# Three Helices Against a Clp R Domain

The target is a Clp R domain-containing protein from unclassified Bacteroidales.

Target: MEIKFSQELLTILCYAREEAMRTGHYGIGADHLMLGLLRHRDNDACRALDAFGIDMDALKEAIDGRVFSDRSVPWHDQARVRPTHGAAALLSAAAYEALKHGQTRILPSHFLLALVRADRPAAAEMLRAQGIDYDRLYTLMREHHFVLPRQEQEAKLPRVEDLLGPLGEQLTHLYGDAQAPTQFYS

Starting minibinder: MSLKEKIIEDYKTLSPDKQKIFLKAIEATKVILSILPDDFTTDDFDKILENIYNLMKEDKEKEEEEEE

Every structure and every binding outcome described here is computed; none has been measured.

## Helix 2, along its length

Would Ile35Val make the binder better? Probably not; it looks far worse in the predictions. Ile35 sits on the binder's helix 2, against the target's Phe5. Val35 leaves Phe5 for Pro83, and the whole pose shifts. Val is one carbon shorter, so it probably fills this greasy spot less well. The start remains the running best.

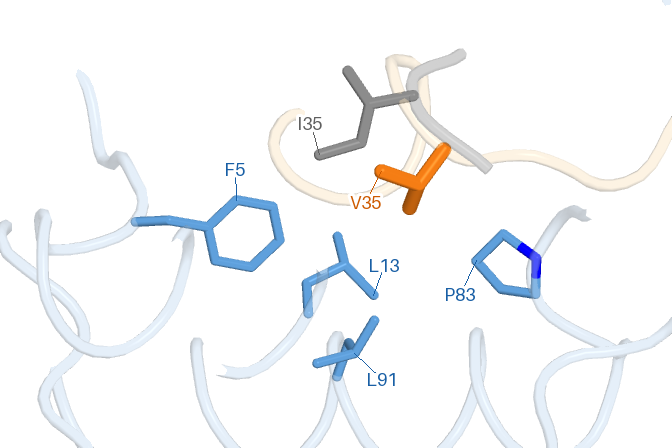
Ile35Val, with the old side chain in gray, the new one in orange and target residues Phe5, Leu13, Pro83 and Leu91 in blue; the old binder is laid onto the new pose. Dashes in these pictures mark polar contacts in a single prediction; the text goes by what most predictions agree on, which may be fewer bonds.

What's the likely effect of Ser34Ala, one residue back on helix 2? Likely a loss in predicted binding. Neither Ser34 nor Ala34 has a steady contact with the target, so the side chain itself doesn't explain the drop. Elsewhere, the binder's Lys24 loses a hydrogen bond to the target's Gln153, and Phe40 comes off Ala88. The start is kept.

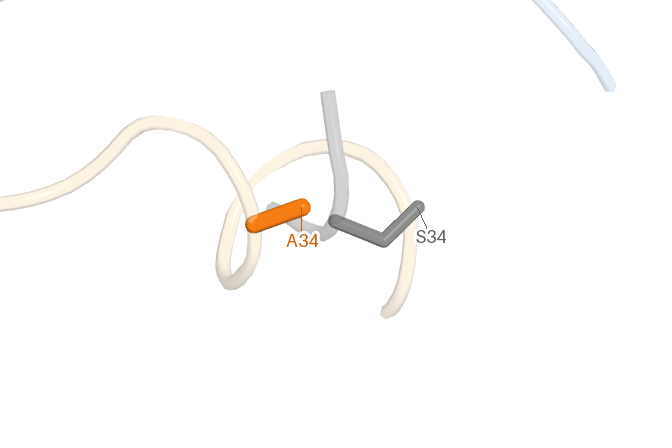
Ser34Ala, with no target residue close enough to be drawn.

Does pairing Lys20Tyr with Thr29Gln make this binder stickier to the target? No, much less sticky, by prediction. On helix 2, Lys20 lies along the target's Leu157; Tyr20 moves over to Pro158 and Leu163. Gln29 keeps Thr29's hydrogen bond to Ser92. Leu23 and Ile26 each lose a greasy contact, perhaps because the bulkier Tyr is hard to fit, though the two mutations can't be separated. The start carries on.

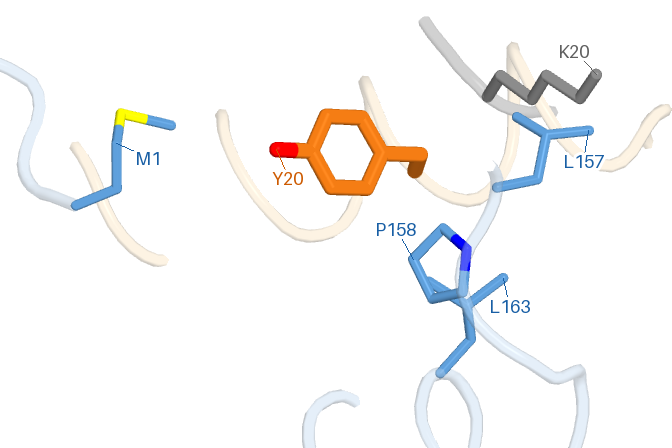
Lys20Tyr, near target residues Met1, Leu157, Pro158 and Leu163.

Hey, Ile32Val: good idea or bad idea for binding? Bad idea; predicted binding drops. Ile32 is central to helix 2, touching the target's Phe5, Leu91 and Ser92. Val32 keeps the last two but swaps Phe5 for Ala88. Losing one carbon probably leaves this greasy patch less well filled. Val31 picks up Phe5 and Ile106, which doesn't make up for it. The running best is unchanged.

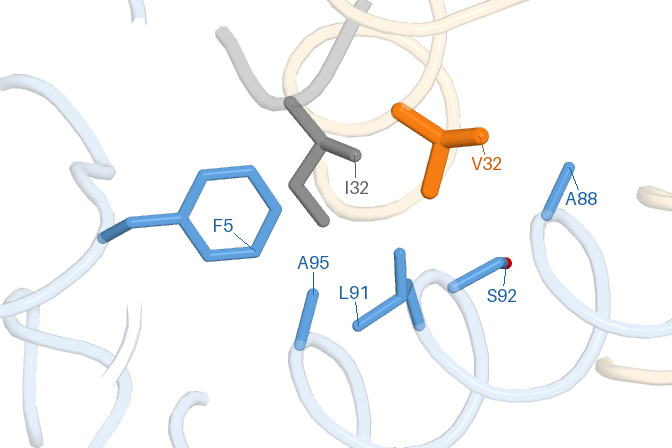
Ile32Val, near target residues Phe5, Ala88, Leu91, Ser92 and Ala95.

Would Lys20Met make the binder better? Probably not; it looks worse in the model. Met20 has no steady contact with the target, where Lys20 had Leu157. Like Tyr20, it gives up both that contact and the positive charge, and either loss may matter. Ile26 also leaves Leu163. Lys20 stays, as does the start.

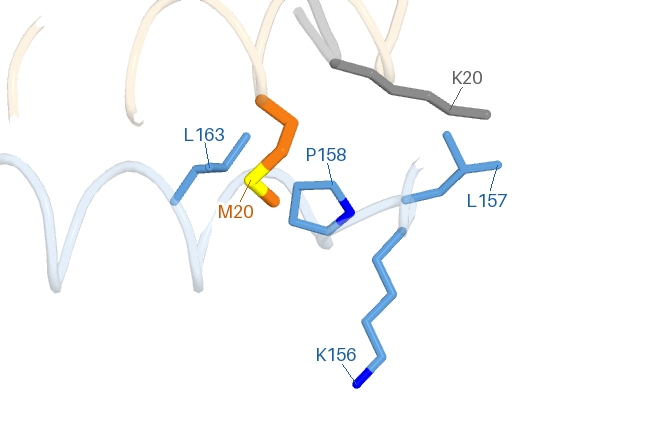
Lys20Met, near target residues Lys156, Leu157, Pro158 and Leu163.

## Helix 3 and its neighbors

What's the likely effect of Glu27Val on helix 2 together with Asp59Glu on helix 3? Likely a large loss in predicted binding. Glu27 only grazes the target's Pro158 and Leu163, while Val27 gains Met1, Leu163 and Tyr175, plus a backbone hydrogen bond to Tyr175. Glu59 keeps Asp59's salt bridges to Lys100 and Arg117 but loses its hydrogen bond to Tyr96. The longer acid may fit less neatly, but this round can't say which mutation does the harm. The start holds.

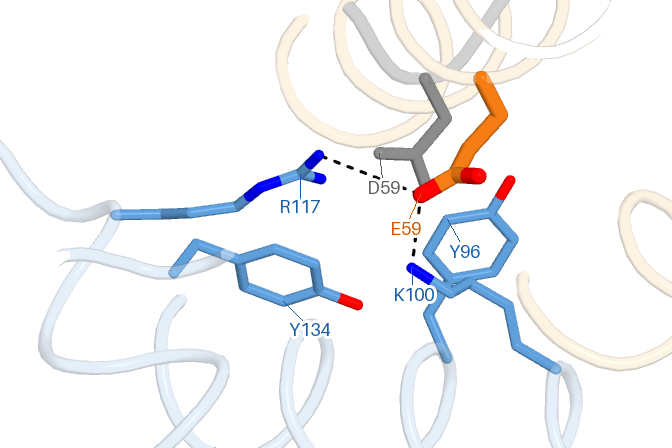
Asp59Glu, near target residues Tyr96, Lys100, Arg117 and Tyr134.

Does combining Ile8Val, on helix 1, with Met56Leu, on helix 3, make this binder stickier to the target? No, less sticky, according to the prediction. Ile8 has no steady contact and Val8 only skims Leu164; residue 56 rests on Tyr96 either way. The local contacts therefore don't explain the result. Farther off, Ile26 loses Leu163 and Ile52 loses Tyr96. Neither mutation is kept.

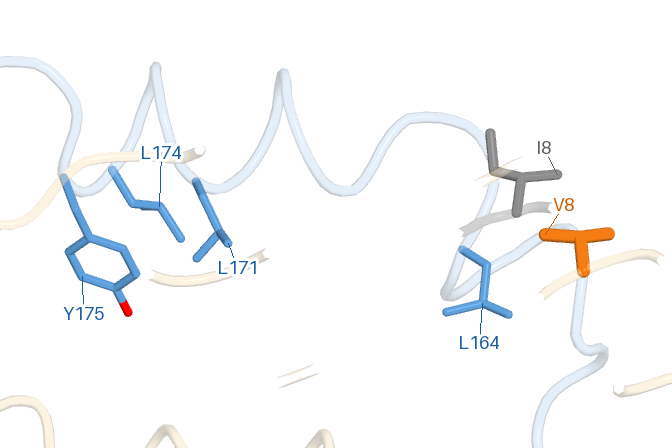
Ile8Val, near target residues Leu164, Leu171, Leu174 and Tyr175.

Hey, Leu55Tyr plus Asp59Trp: good idea or bad idea for binding? Bad idea; predicted binding falls a long way. On helix 3, Leu55 nestles against the target's Ala93, Tyr96 and Arg117, while Asp59 pairs with Lys100 and Arg117. With both replaced, the model can't place either new side chain with confidence. Two bulky rings in a fitted spot, one of them replacing a useful charge, are a plausible cause. The start survives again.

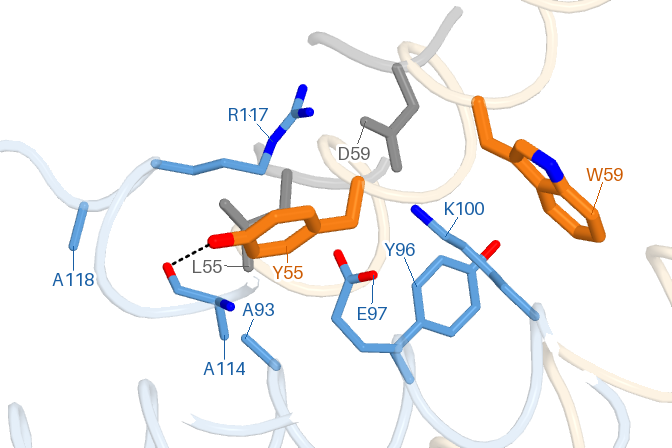
Leu55Tyr and Asp59Trp, near target residues Ala93, Tyr96, Glu97, Lys100, Ala114, Arg117 and Ala118.

Would Lys24Glu, back on helix 2, make the binder better? Probably not; it looks far worse in the predictions. Lys24 reaches the target's Leu99, Gln153 and Leu157, and hydrogen-bonds to Gln153. Glu24 manages only a glancing contact with Leu99. The shorter, oppositely charged side chain apparently can't replace Lys's reach. The start is still the one to beat.

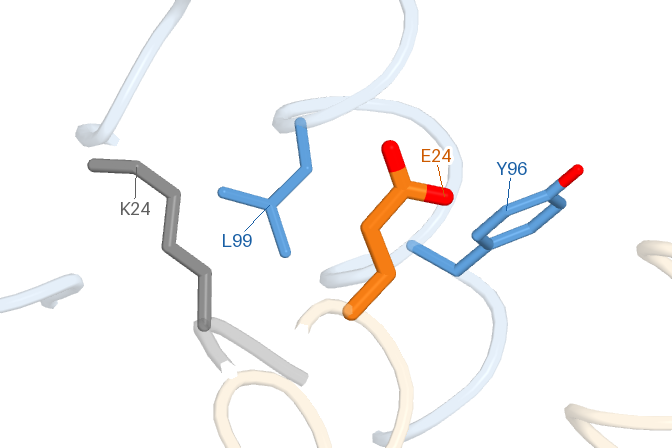
Lys24Glu, near target residues Tyr96 and Leu99, with the old binder laid onto the new pose.

What's the likely effect of Ile8Thr on helix 1 with Glu58Arg on helix 3? Likely a loss in predicted binding. Position 8 has no steady contact before or after. Glu58 forms a salt bridge with the target's Arg117, whereas Arg58 sets positive against positive. That repulsion is a likely contributor, though the mutations came as a pair. The start stays in place.

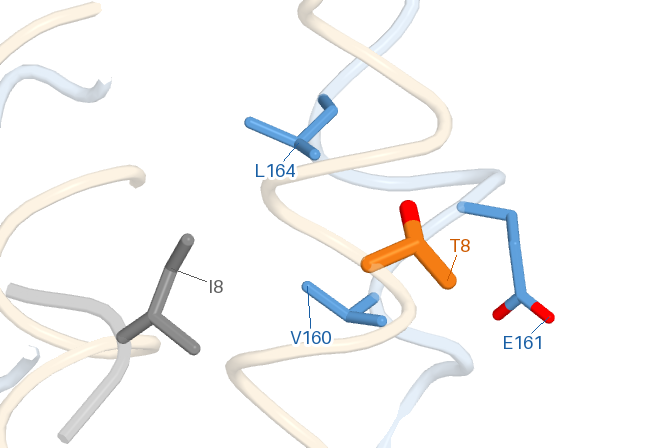
Ile8Thr, near target residues Val160, Glu161 and Leu164, with the old binder laid onto the new pose.

## The loop between helices 2 and 3, and the helix before it

Does Asp38Ser make this binder stickier to the target? Yes, stickier, by prediction. Asp38, in the loop, hardly meets the target's Arg82. Ser38 makes a backbone hydrogen bond to Tyr175. As the bond comes from the backbone, Ser's side chain doesn't directly account for it; a smaller, uncharged residue may simply settle better here. The gain comes even though Lys24 loses its hydrogen bond to Gln153. Asp38Ser is carried forward as the new running best.

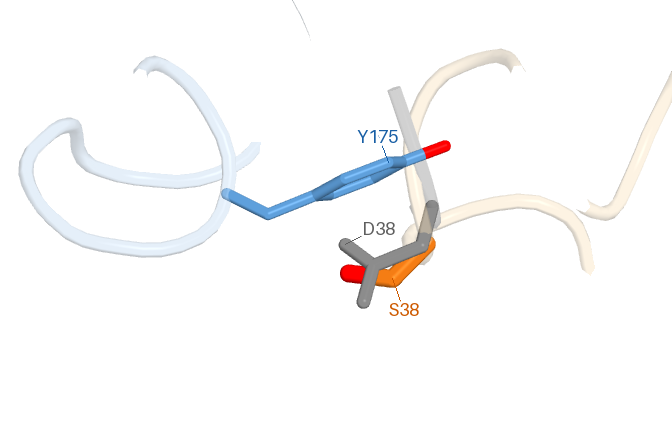
Asp38Ser, near target residue Tyr175, with the old binder laid onto the new pose.

Hey, Ile35Val, now alongside Ser38: good idea or bad idea for binding? Bad idea; predicted binding drops sharply. Ile35 now has only light contact with the target's Leu171 and Tyr175, and Val35 gains Pro83 and Leu91. Local contacts thus improve while the outcome worsens. The shift also costs Thr29 its hydrogen bond to Ser92, but the contacts give no full explanation. The Ser38 design stays.

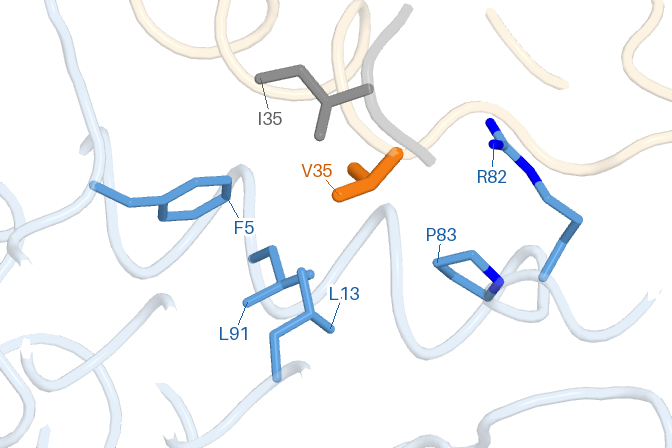
Ile35Val in the Ser38 design, near target residues Phe5, Leu13, Arg82, Pro83 and Leu91, with the old binder laid onto the new pose.

Would Ile32Ala make the binder better? Probably not; it looks far worse in the model. Ala32 touches Ala88 and Ser92 but loses Phe5 and Leu91. It is much smaller than Ile, and probably leaves a gap in the greasy patch. The running best keeps Ile32.

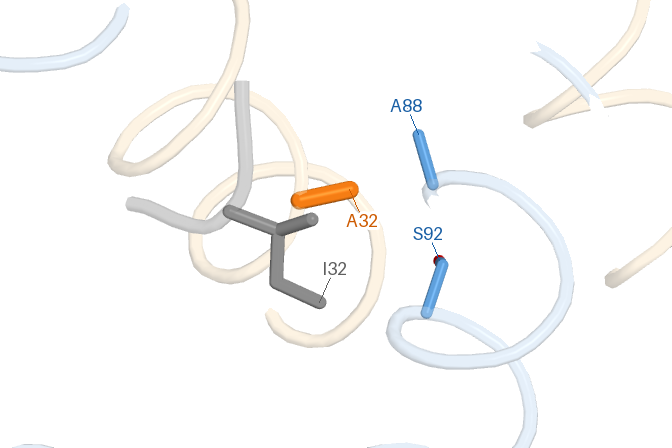
Ile32Ala, near target residues Ala88 and Ser92, with the old binder laid onto the new pose.

What's the likely effect of Ser38Val in the loop with Asp43Asn at the start of helix 3? Likely a loss in predicted binding. Val38 rests on the target's Pro83 but gives up Ser38's backbone hydrogen bond to Tyr175. Position 43 has no steady contact either way. Losing that bond may hurt, though the pairing leaves room for doubt. Ser38 and Asp43 remain.

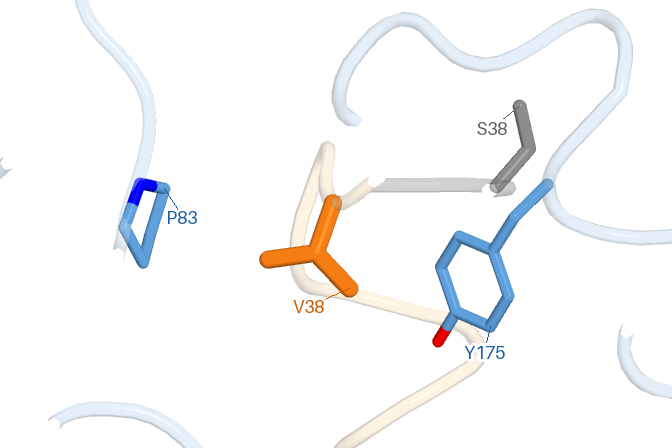
Ser38Val, near target residues Pro83 and Tyr175, with the old binder laid onto the new pose.

Does Ser34Ala together with Pro37Gly make this binder stickier to the target? Yes, stickier, as modelled. Ala34 now rests on the target's Leu174. Gly37 gives up Pro37's contacts with Arg82 and Pro83 and its backbone hydrogen bond to Tyr175. Flexible Gly may let the chain settle differently, but the two mutations can't be credited separately. Both join Asp38Ser in the new running best.

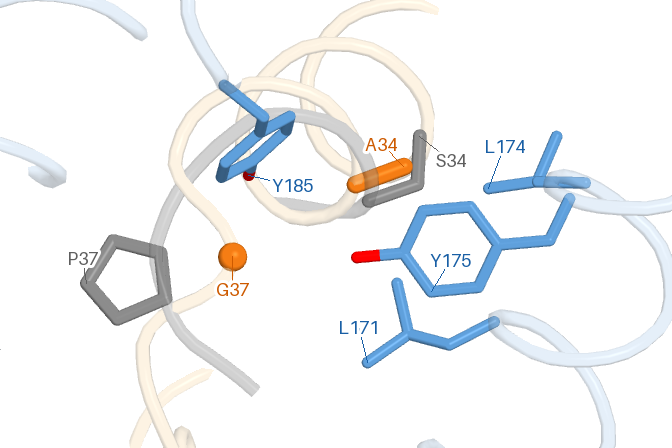
Ser34Ala and Pro37Gly, near target residues Leu171, Leu174, Tyr175 and Tyr185, with the old binder laid onto the new pose.

## The whole interface

That last design is the overall best, predicted to bind far better than the start. It carries Ser34Ala, Pro37Gly and Asp38Ser.

Final design: MSLKEKIIEDYKTLSPDKQKIFLKAIEATKVILAILGSDFTTDDFDKILENIYNLMKEDKEKEEEEEE

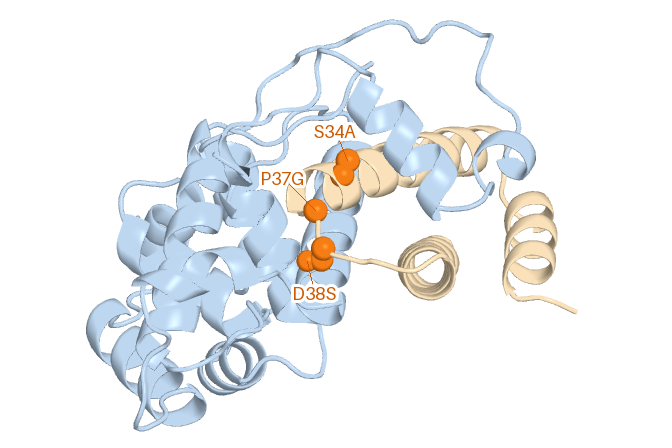
The whole final complex, with the target in pale blue, the binder in pale orange, and the side chains that differ from the start as orange spheres.

## What this target wants from a binder

The predictions favor a greasy core with charges around it. On helix 2, Ile32 and Ile35 should stay full-sized: Val fares worse at both, and Ala much worse at 32. Leu23 and Ile26 add greasy contacts near the target's Leu163, as do Ile52, Leu55 and Met56 around Tyr96.

Charge should match the target's. Lys24 should not become acidic, and Lys20 is better left alone than made greasy or aromatic, though Tyr was tried only in a pair. On helix 3, Glu58 and Asp59 face Arg117, with Lys100 also near Asp59, so acids suit both positions. A positive charge at 58 or a bulky ring at 59 is best avoided, with the caution that each was tested alongside another mutation.

In the loop, small Ser38 is favored over Asp38 and, less certainly, over Val38. Ala34 and Gly37 are favored together with Ser38; Ala34 alone in the starting design looked worse, so its value seems to depend on its surroundings. Nor is any single hydrogen bond a reliable guide: both improved designs lost one somewhere.